Binder substitutions against a bacterial GAF domain-containing protein

The target, a bacterial GAF domain-containing protein: MSEFLKQIEALLAQPQPLEPVLHAVLKHFHSETGTIHRARCGKTNASTCAQVGLPPQMLEVVKTIPVGKRIAGQVIAQSRPVTICNLQTDTSGVAKPGAKQTGVGGALCVPLRNGDKIVETLGIGTARQHEYSPDEMHKLEDIARLIGTQIKSV

The starting binder, a 67-residue minibinder: SKYMLEEMVDEMEEEVRNDPDITEETRRQILKVVKELREMLKEDTPEAFAMVMRILRSIYWILILYN

A model of the two together, with the target as the first chain:
Amino acid sequence: MSEFLKQIEALLAQPQPLEPVLHAVLKHFHSETGTIHRARCGKTNASTCAQVGLPPQMLEVVKTIPVGKRIAGQVIAQSRPVTICNLQTDTSGVAKPGAKQTGVGGALCVPLRNGDKIVETLGIGTARQHEYSPDEMHKLEDIARLIGTQIKSV
Amino acid sequence: SKYMLEEMVDEMEEEVRNDPDITEETRRQILKVVKELREMLKEDTPEAFAMVMRILRSIYWILILYN
Repeated sequence: MSEFLKQIEALLAQPQPLEPVLHAVLKHFHSETGTIHRARCGKTNASTCAQVGLPPQMLEVVKTIPVGKRIAGQVIAQSRPVTICNLQTDTSGVAKPGAKQTGVGGALCVPLRNGDKIVETLGIGTARQHEYSPDEMHKLEDIARLIGTQIKSV
Repeated sequence: SKYMLEEMVDEMEEEVRNDPDITEETRRQILKVVKELREMLKEDTPEAFAMVMRILRSIYWILILYN
């Protein structure tokens, strides 16, 4: 873990670090899709800072989609990680019925913090049937604290 | 399973058109992608069907996280 955090620190020191960081995080968690999305504090609707793993047809969608009230908005409102695991059996209503037919497997979203303030969200996901464990959530939160601290200093 | 994918695309379109929580810009952008999915289904190949499924999954993943 500490060797991985050193890798993330090195990537964050480079220009335009977010996609390389997101690639490294996804590899570390054996996951295929990731986004870093700005939590708006009364700013414009420009929202997504980075993405990896989305098909080209989705790029315009992801550039303009706001945080909203779903998982990323819940992360901000609750100031804690939110996960959806085993979307095939999910009864919470967070995933739309059509999502189960596509085989969406698992998603985990954590806050990116600068001090006590949440400034962005970091979401990861996989098509495999996967429950992100409490240990995985804790590790992603540690990575997110590092990212949130260093991005704001630039 | 072309018919299954056509039903999934139709359901996606209806869900997006009627979703009260998305912005009009997001709705417009997703509906443009839905049009592309229907064109891909006309190709009637396994590769196009796999790409349609991948894109549908990505739309739902984005809507689970955001908006």

The site on the target combines a hydrophobic stretch (Pro55, Met58, Val61, Ile65), strands bearing small residues (Thr33, Thr35, Gly123, Gly125), a helix carrying Gly98 to Thr102, and positively charged Arg70 and Lys96. The binder meets it mainly with helix 3, alongside parts of helices 1 and 2 and the loop between them.

All structures and outcomes here are computed predictions, plausible but not verified by measurement. Each step makes one binder substitution in the reference, meaning the best design so far.

Step 1. Q: Would Tyr60Ser be worth keeping for predicted binding? A: No, modelled binding declines. Tyr60, in binder helix 3, lies against target Lys96, Gly98, Ala99 and Thr102. Serine still touches target Ala99 and hydrogen-bonds to Thr102, but that bond apparently cannot replace the broad cover of the ring.

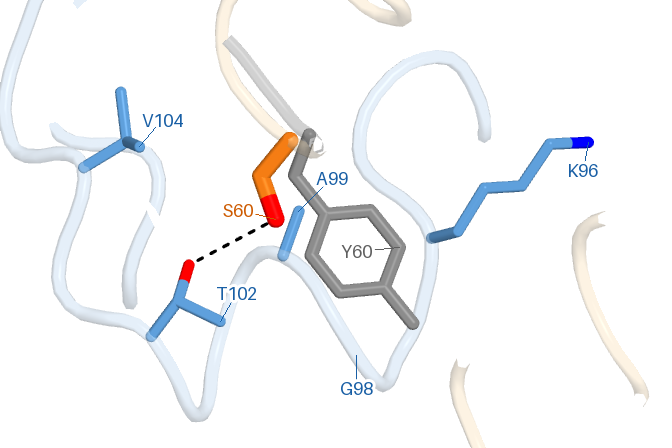
Tyr60Ser is shown near target Lys96, Gly98, Ala99 and Thr102, with the old side chain gray, the new one orange and target residues blue. The close-ups each come from a single predicted structure, whose polar contacts are dashed; the discussion ignores those that don't recur across predictions.

Step 2. Q: Is any binding benefit expected from Arg57Lys? A: Yes, a predicted benefit. In binder helix 3, both side chains rest on target Thr102 and hydrogen-bond to its backbone. Lysine also touches target Ala127 and bonds to that backbone, suggesting that its compact charged tip fits better. Elsewhere, binder Glu11 gains a hydrogen bond to target Gln101, and binder Arg54 one to the backbone of target Gly53. Lys57 joins the reference.

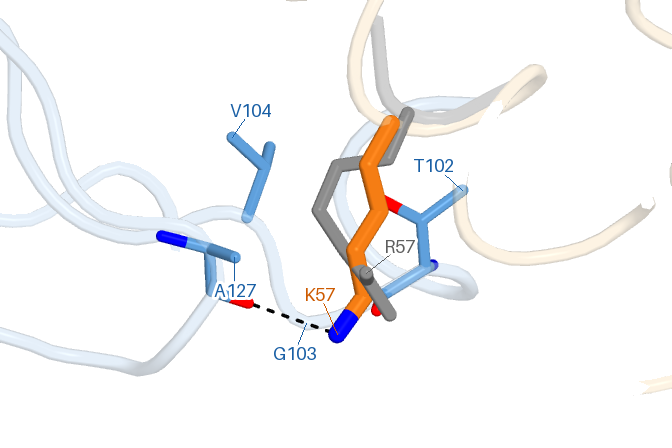
Arg57Lys is shown with target Thr102, Val104 and Ala127.

Step 3. Q: Does Arg54Asp strengthen or weaken the modelled complex? A: It does neither appreciably. Arg54, in binder helix 3, leans on target Pro55 and bonds to the Gly53 backbone, while aspartate only grazes Pro55. Neither the bond nor the positive charge seems essential, and the reference is unchanged.

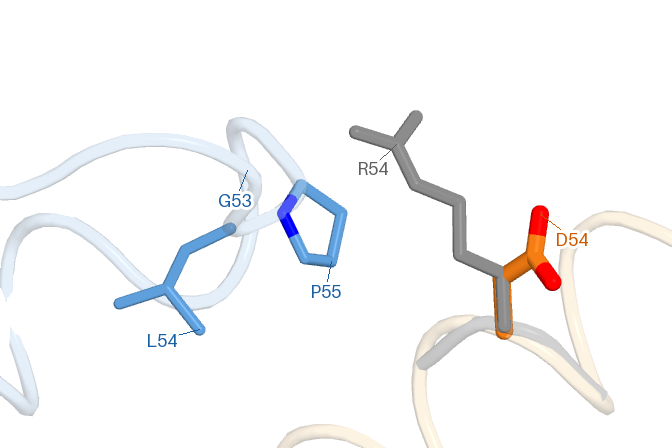
Arg54Asp is shown with target Gly53, Leu54 and Pro55.

Step 4. Q: Is Thr23Leu predicted to hold the target more firmly than the reference does? A: No, about as firmly. Either residue in this binder loop contacts target Pro66, so the larger hydrophobic group appears to find nothing extra. The binder keeps Thr23.

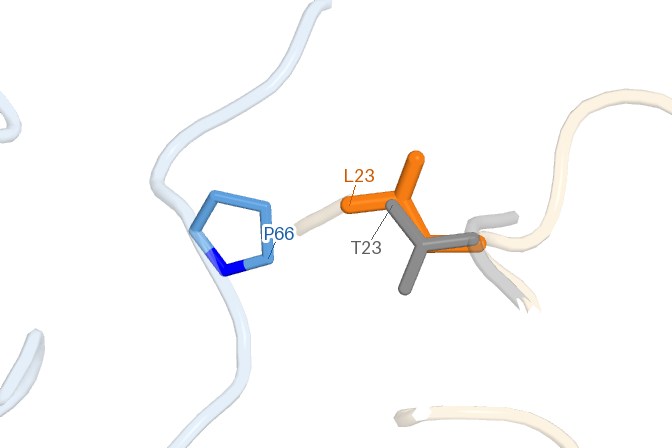
Thr23Leu is shown beside target Pro66.

Step 5. Q: If I introduce Ile64Val, does predicted binding go down? A: No, it holds steady. Near the end of binder helix 3, valine retains isoleucine's contacts with target Ile71, Leu87 and Ala95, though the backbone hydrogen bond with Ile71 is lost. The extra carbon seems dispensable, but the substitution is not adopted.

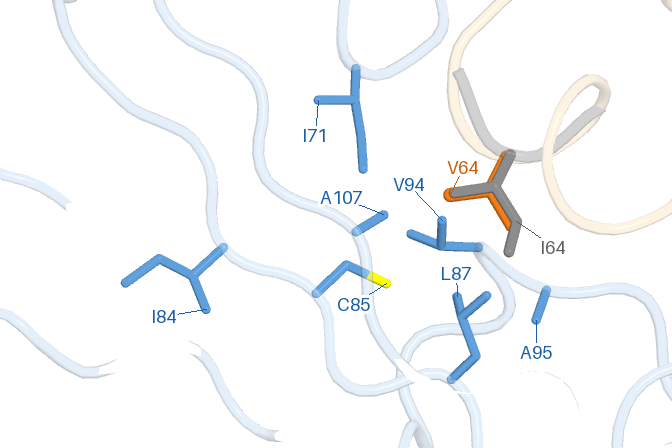
Ile64Val is shown among target Ile71, Leu87 and Ala95.

Step 6. Q: What is the predicted effect of Leu65Val on complex formation? A: It is disfavoured. Leu65, in binder helix 3, makes backbone hydrogen bonds with target Ile71 and Ala72 and nestles against Ile71 and Cys109. Valine preserves the bonds but loses target Cys109, probably because it is too short to reach.

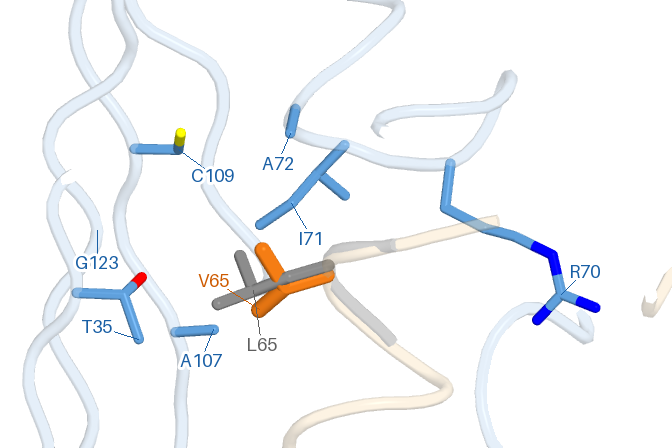
Leu65Val is shown with target Ile71, Ala72 and Cys109.

Step 7. Q: If Leu65Phe were adopted, would it be worth keeping? A: No, predicted binding declines. Phenylalanine retains leucine's contacts and adds target Ala107 and Gly123, while binder Glu15 loses touch with target Lys96. More contact need not mean a better fit: the rigid ring may crowd this pocket.

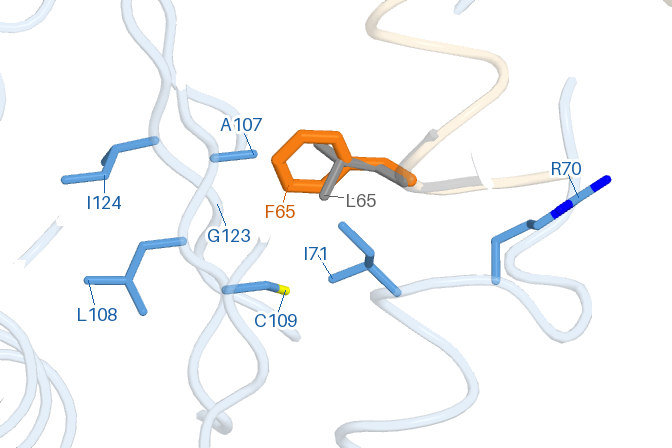
Leu65Phe is shown with target Ile71, Ala107, Cys109 and Gly123.

Step 8. Q: Does Val33Tyr bring any binding benefit? A: None, it is predicted to be a severe liability. Val33, in binder helix 2, touches target Gln57. Tyrosine adds a bond to that residue's backbone and a contact with target Met58, but binder Ile30 and Met40 part from target Val61 and Gln57, respectively. The large ring may wedge helix 2 out of position.

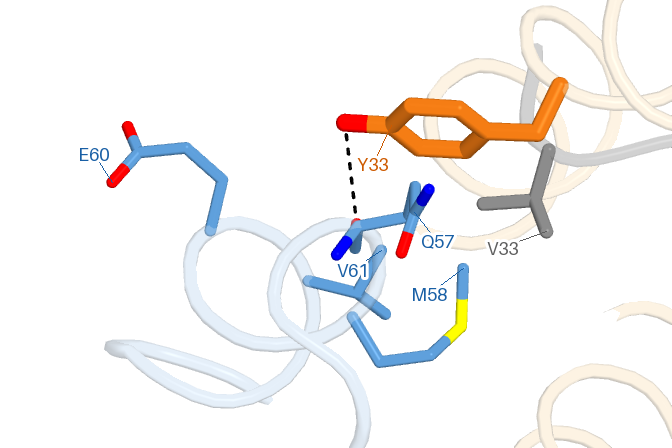
Val33Tyr is shown with target Gln57, Met58 and Val61.

Step 9. Q: Is the modelled complex stronger or weaker with Leu63Trp? A: Neither, it is much the same. Leu63, in binder helix 3, only brushes target Arg70. Tryptophan lies against target Arg70 and Lys96 and gains a backbone hydrogen bond to Arg70, while binder Arg54 loses its bond to target Gly53. The added contacts bring no evident advantage, and the binder keeps Leu63.

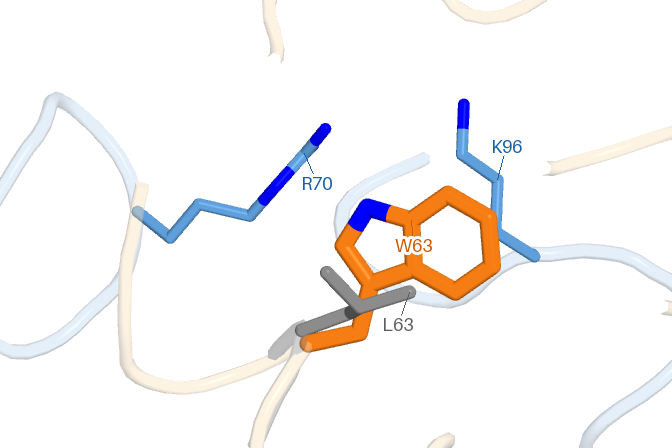
Leu63Trp is shown with target Arg70 and Lys96.

Step 10. Q: Does Val33Pro leave the target more firmly bound than the reference does? A: No, less firmly, by prediction. Proline hardly reaches target Gln57, where valine rests, and binder Ile30 and Met40 again lose their contacts. Lacking a backbone amide hydrogen, proline may distort helix 2, unsettling the same surface as tyrosine by another route.

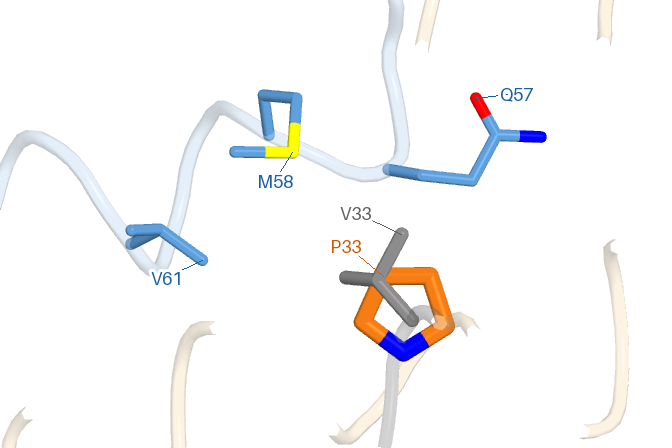
Val33Pro is shown with target Gln57, Met58 and Val61.

Step 11. Q: If I make Trp61Asn, does expected binding fall? A: Yes, it drops. Trp61, in binder helix 3, spreads across target Thr33 to Thr35 and Gly123 to Gly125. Asparagine gives all this up and merely skims target Leu87 and Val104. Those glycine-rich strands probably leave a space suited to a broad, flat ring.

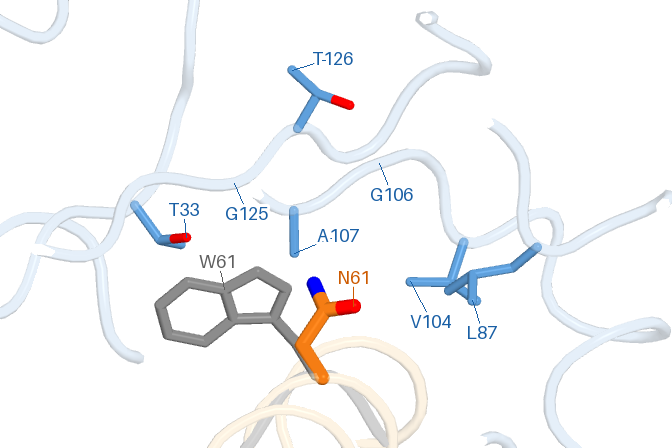
Trp61Asn is shown with target Thr33, Leu87, Val104 and Gly125.

Step 12. Q: How should Ile64Ala affect complex formation? A: Formation is predicted to be favoured. Alanine keeps the backbone bond with target Ile71 and the contact with Leu87, but sheds packing against Ile71 and Ala95. Binder Leu65 also stops packing against target Ile71, while binder Asp21 gains a salt bridge to target Arg70. Trimming further than valine may let the binder settle differently, though the contacts do not fully explain the gain. Ala64 joins Lys57 in the reference.

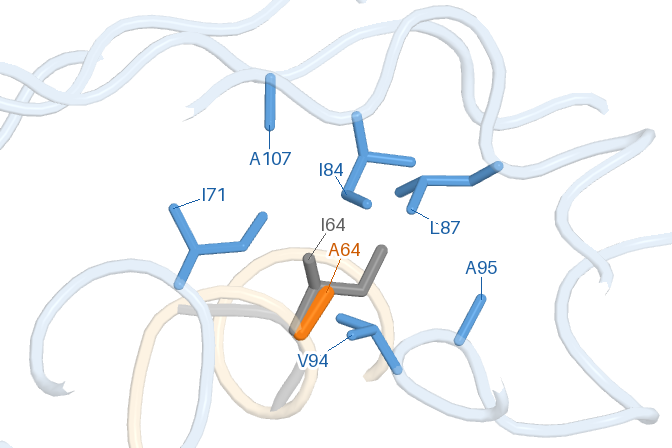
Ile64Ala is shown among target Ile71, Leu87 and Ala95.

Step 13. Q: Would Ile59Ala be worth adopting? A: Not especially, as predicted binding barely changes. Both residues touch target Met58 from binder helix 3. With alanine, binder Val33 and Ile55 also meet that methionine, perhaps making up for the lost bulk. The reference keeps Ile59.

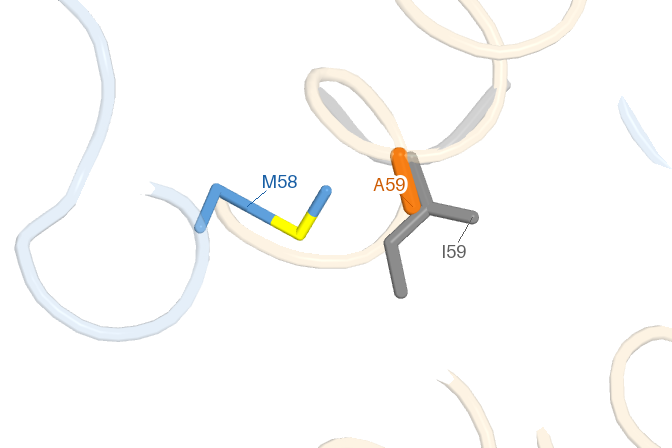
Ile59Ala is shown beside target Met58.

Step 14. Q: Is there a binding benefit from Asp19Tyr? A: None, it is a large predicted liability. Asp19, in the binder loop after helix 1, forms salt bridges with target Arg70 and Lys96. Uncharged tyrosine finds no lasting contact, and binder Tyr60 also loses target Lys96. A negative charge here likely anchors the loop to this basic patch.

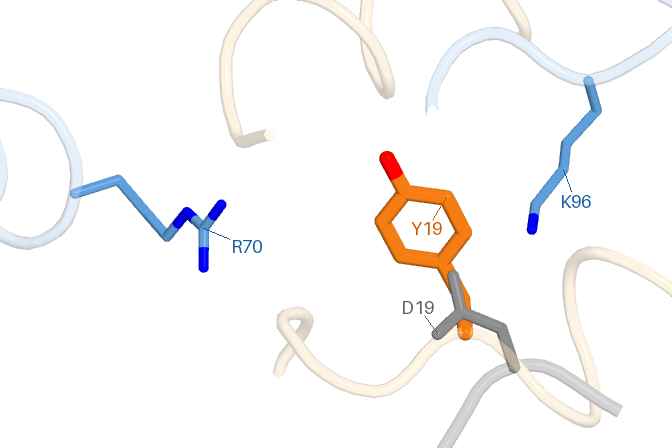
Asp19Tyr is shown with target Arg70 and Lys96.

Step 15. Q: Does Leu65Met strengthen or weaken the predicted complex? A: It strengthens it. In the current reference, binder Leu65 retains only its backbone bonds with target Ile71 and Ala72. Methionine keeps these and restores packing against target Ile71 and Cys109. Its flexible, unbranched chain plausibly offers the reach valine lacks without the width of phenylalanine. Met65 is carried forward.

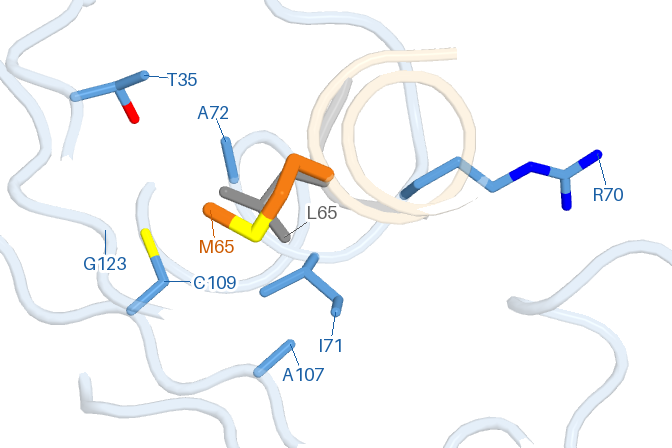
Leu65Met is shown with target Ile71, Ala72 and Cys109.

Step 16. Q: With Ile30Ala, is the target held more firmly than by the reference? A: No, it is predicted to be held far less firmly. Ile30, in binder helix 2, presses against target Val61, which alanine scarcely reaches. Binder Glu15 and Arg54 also lose their bonds to the backbones of target Gly98 and Gly53, suggesting that this hydrophobic contact helps position the whole binder.

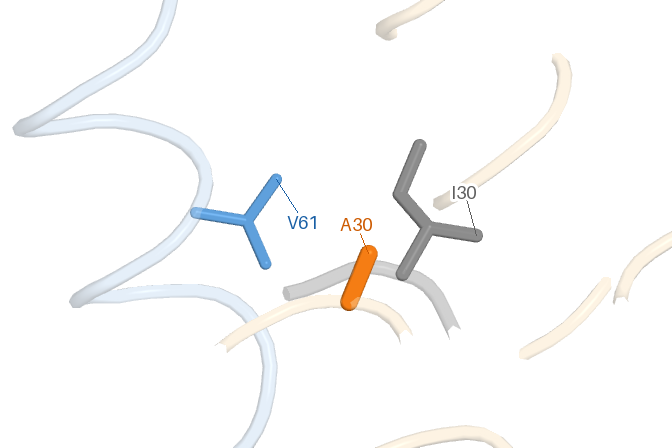
Ile30Ala is shown beside target Val61.

The best design carries Arg57Lys/Ile64Ala/Leu65Met and is predicted to be far better than the start: SKYMLEEMVDEMEEEVRNDPDITEETRRQILKVVKELREMLKEDTPEAFAMVMRILKSIYWILAMYN

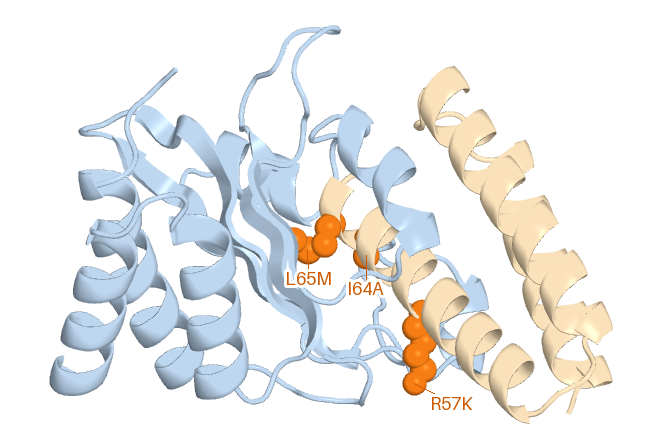
The whole final complex is shown with the target pale blue, the binder pale orange and the side chains changed by Arg57Lys/Ile64Ala/Leu65Met as orange spheres.

Against this target, the predictions favour broad aromatic side chains on binder helix 3: Tyr60 over target Lys96 to Thr102, and Trp61 on the target's strands. Nearby, they favour a small binder Ala64 and a flexible Met65, whose backbones bond to the target's Ile71 and Ala72 segment, and binder Lys57 reaching the backbone of target Ala127. Support comes from hydrophobic binder Ile30 against target Val61, compact binder Val33 against target Gln57, and acidic binder Asp19 at the basic patch.

Binder positions 23, 54, 59 and 63 each tolerate the one substitution tried, without predicted gain. The predictions argue against small replacements at binder positions 30, 60 and 61, tyrosine in place of the charge at 19, a bulky ring or proline at 33, and a short branched chain or rigid ring at 65.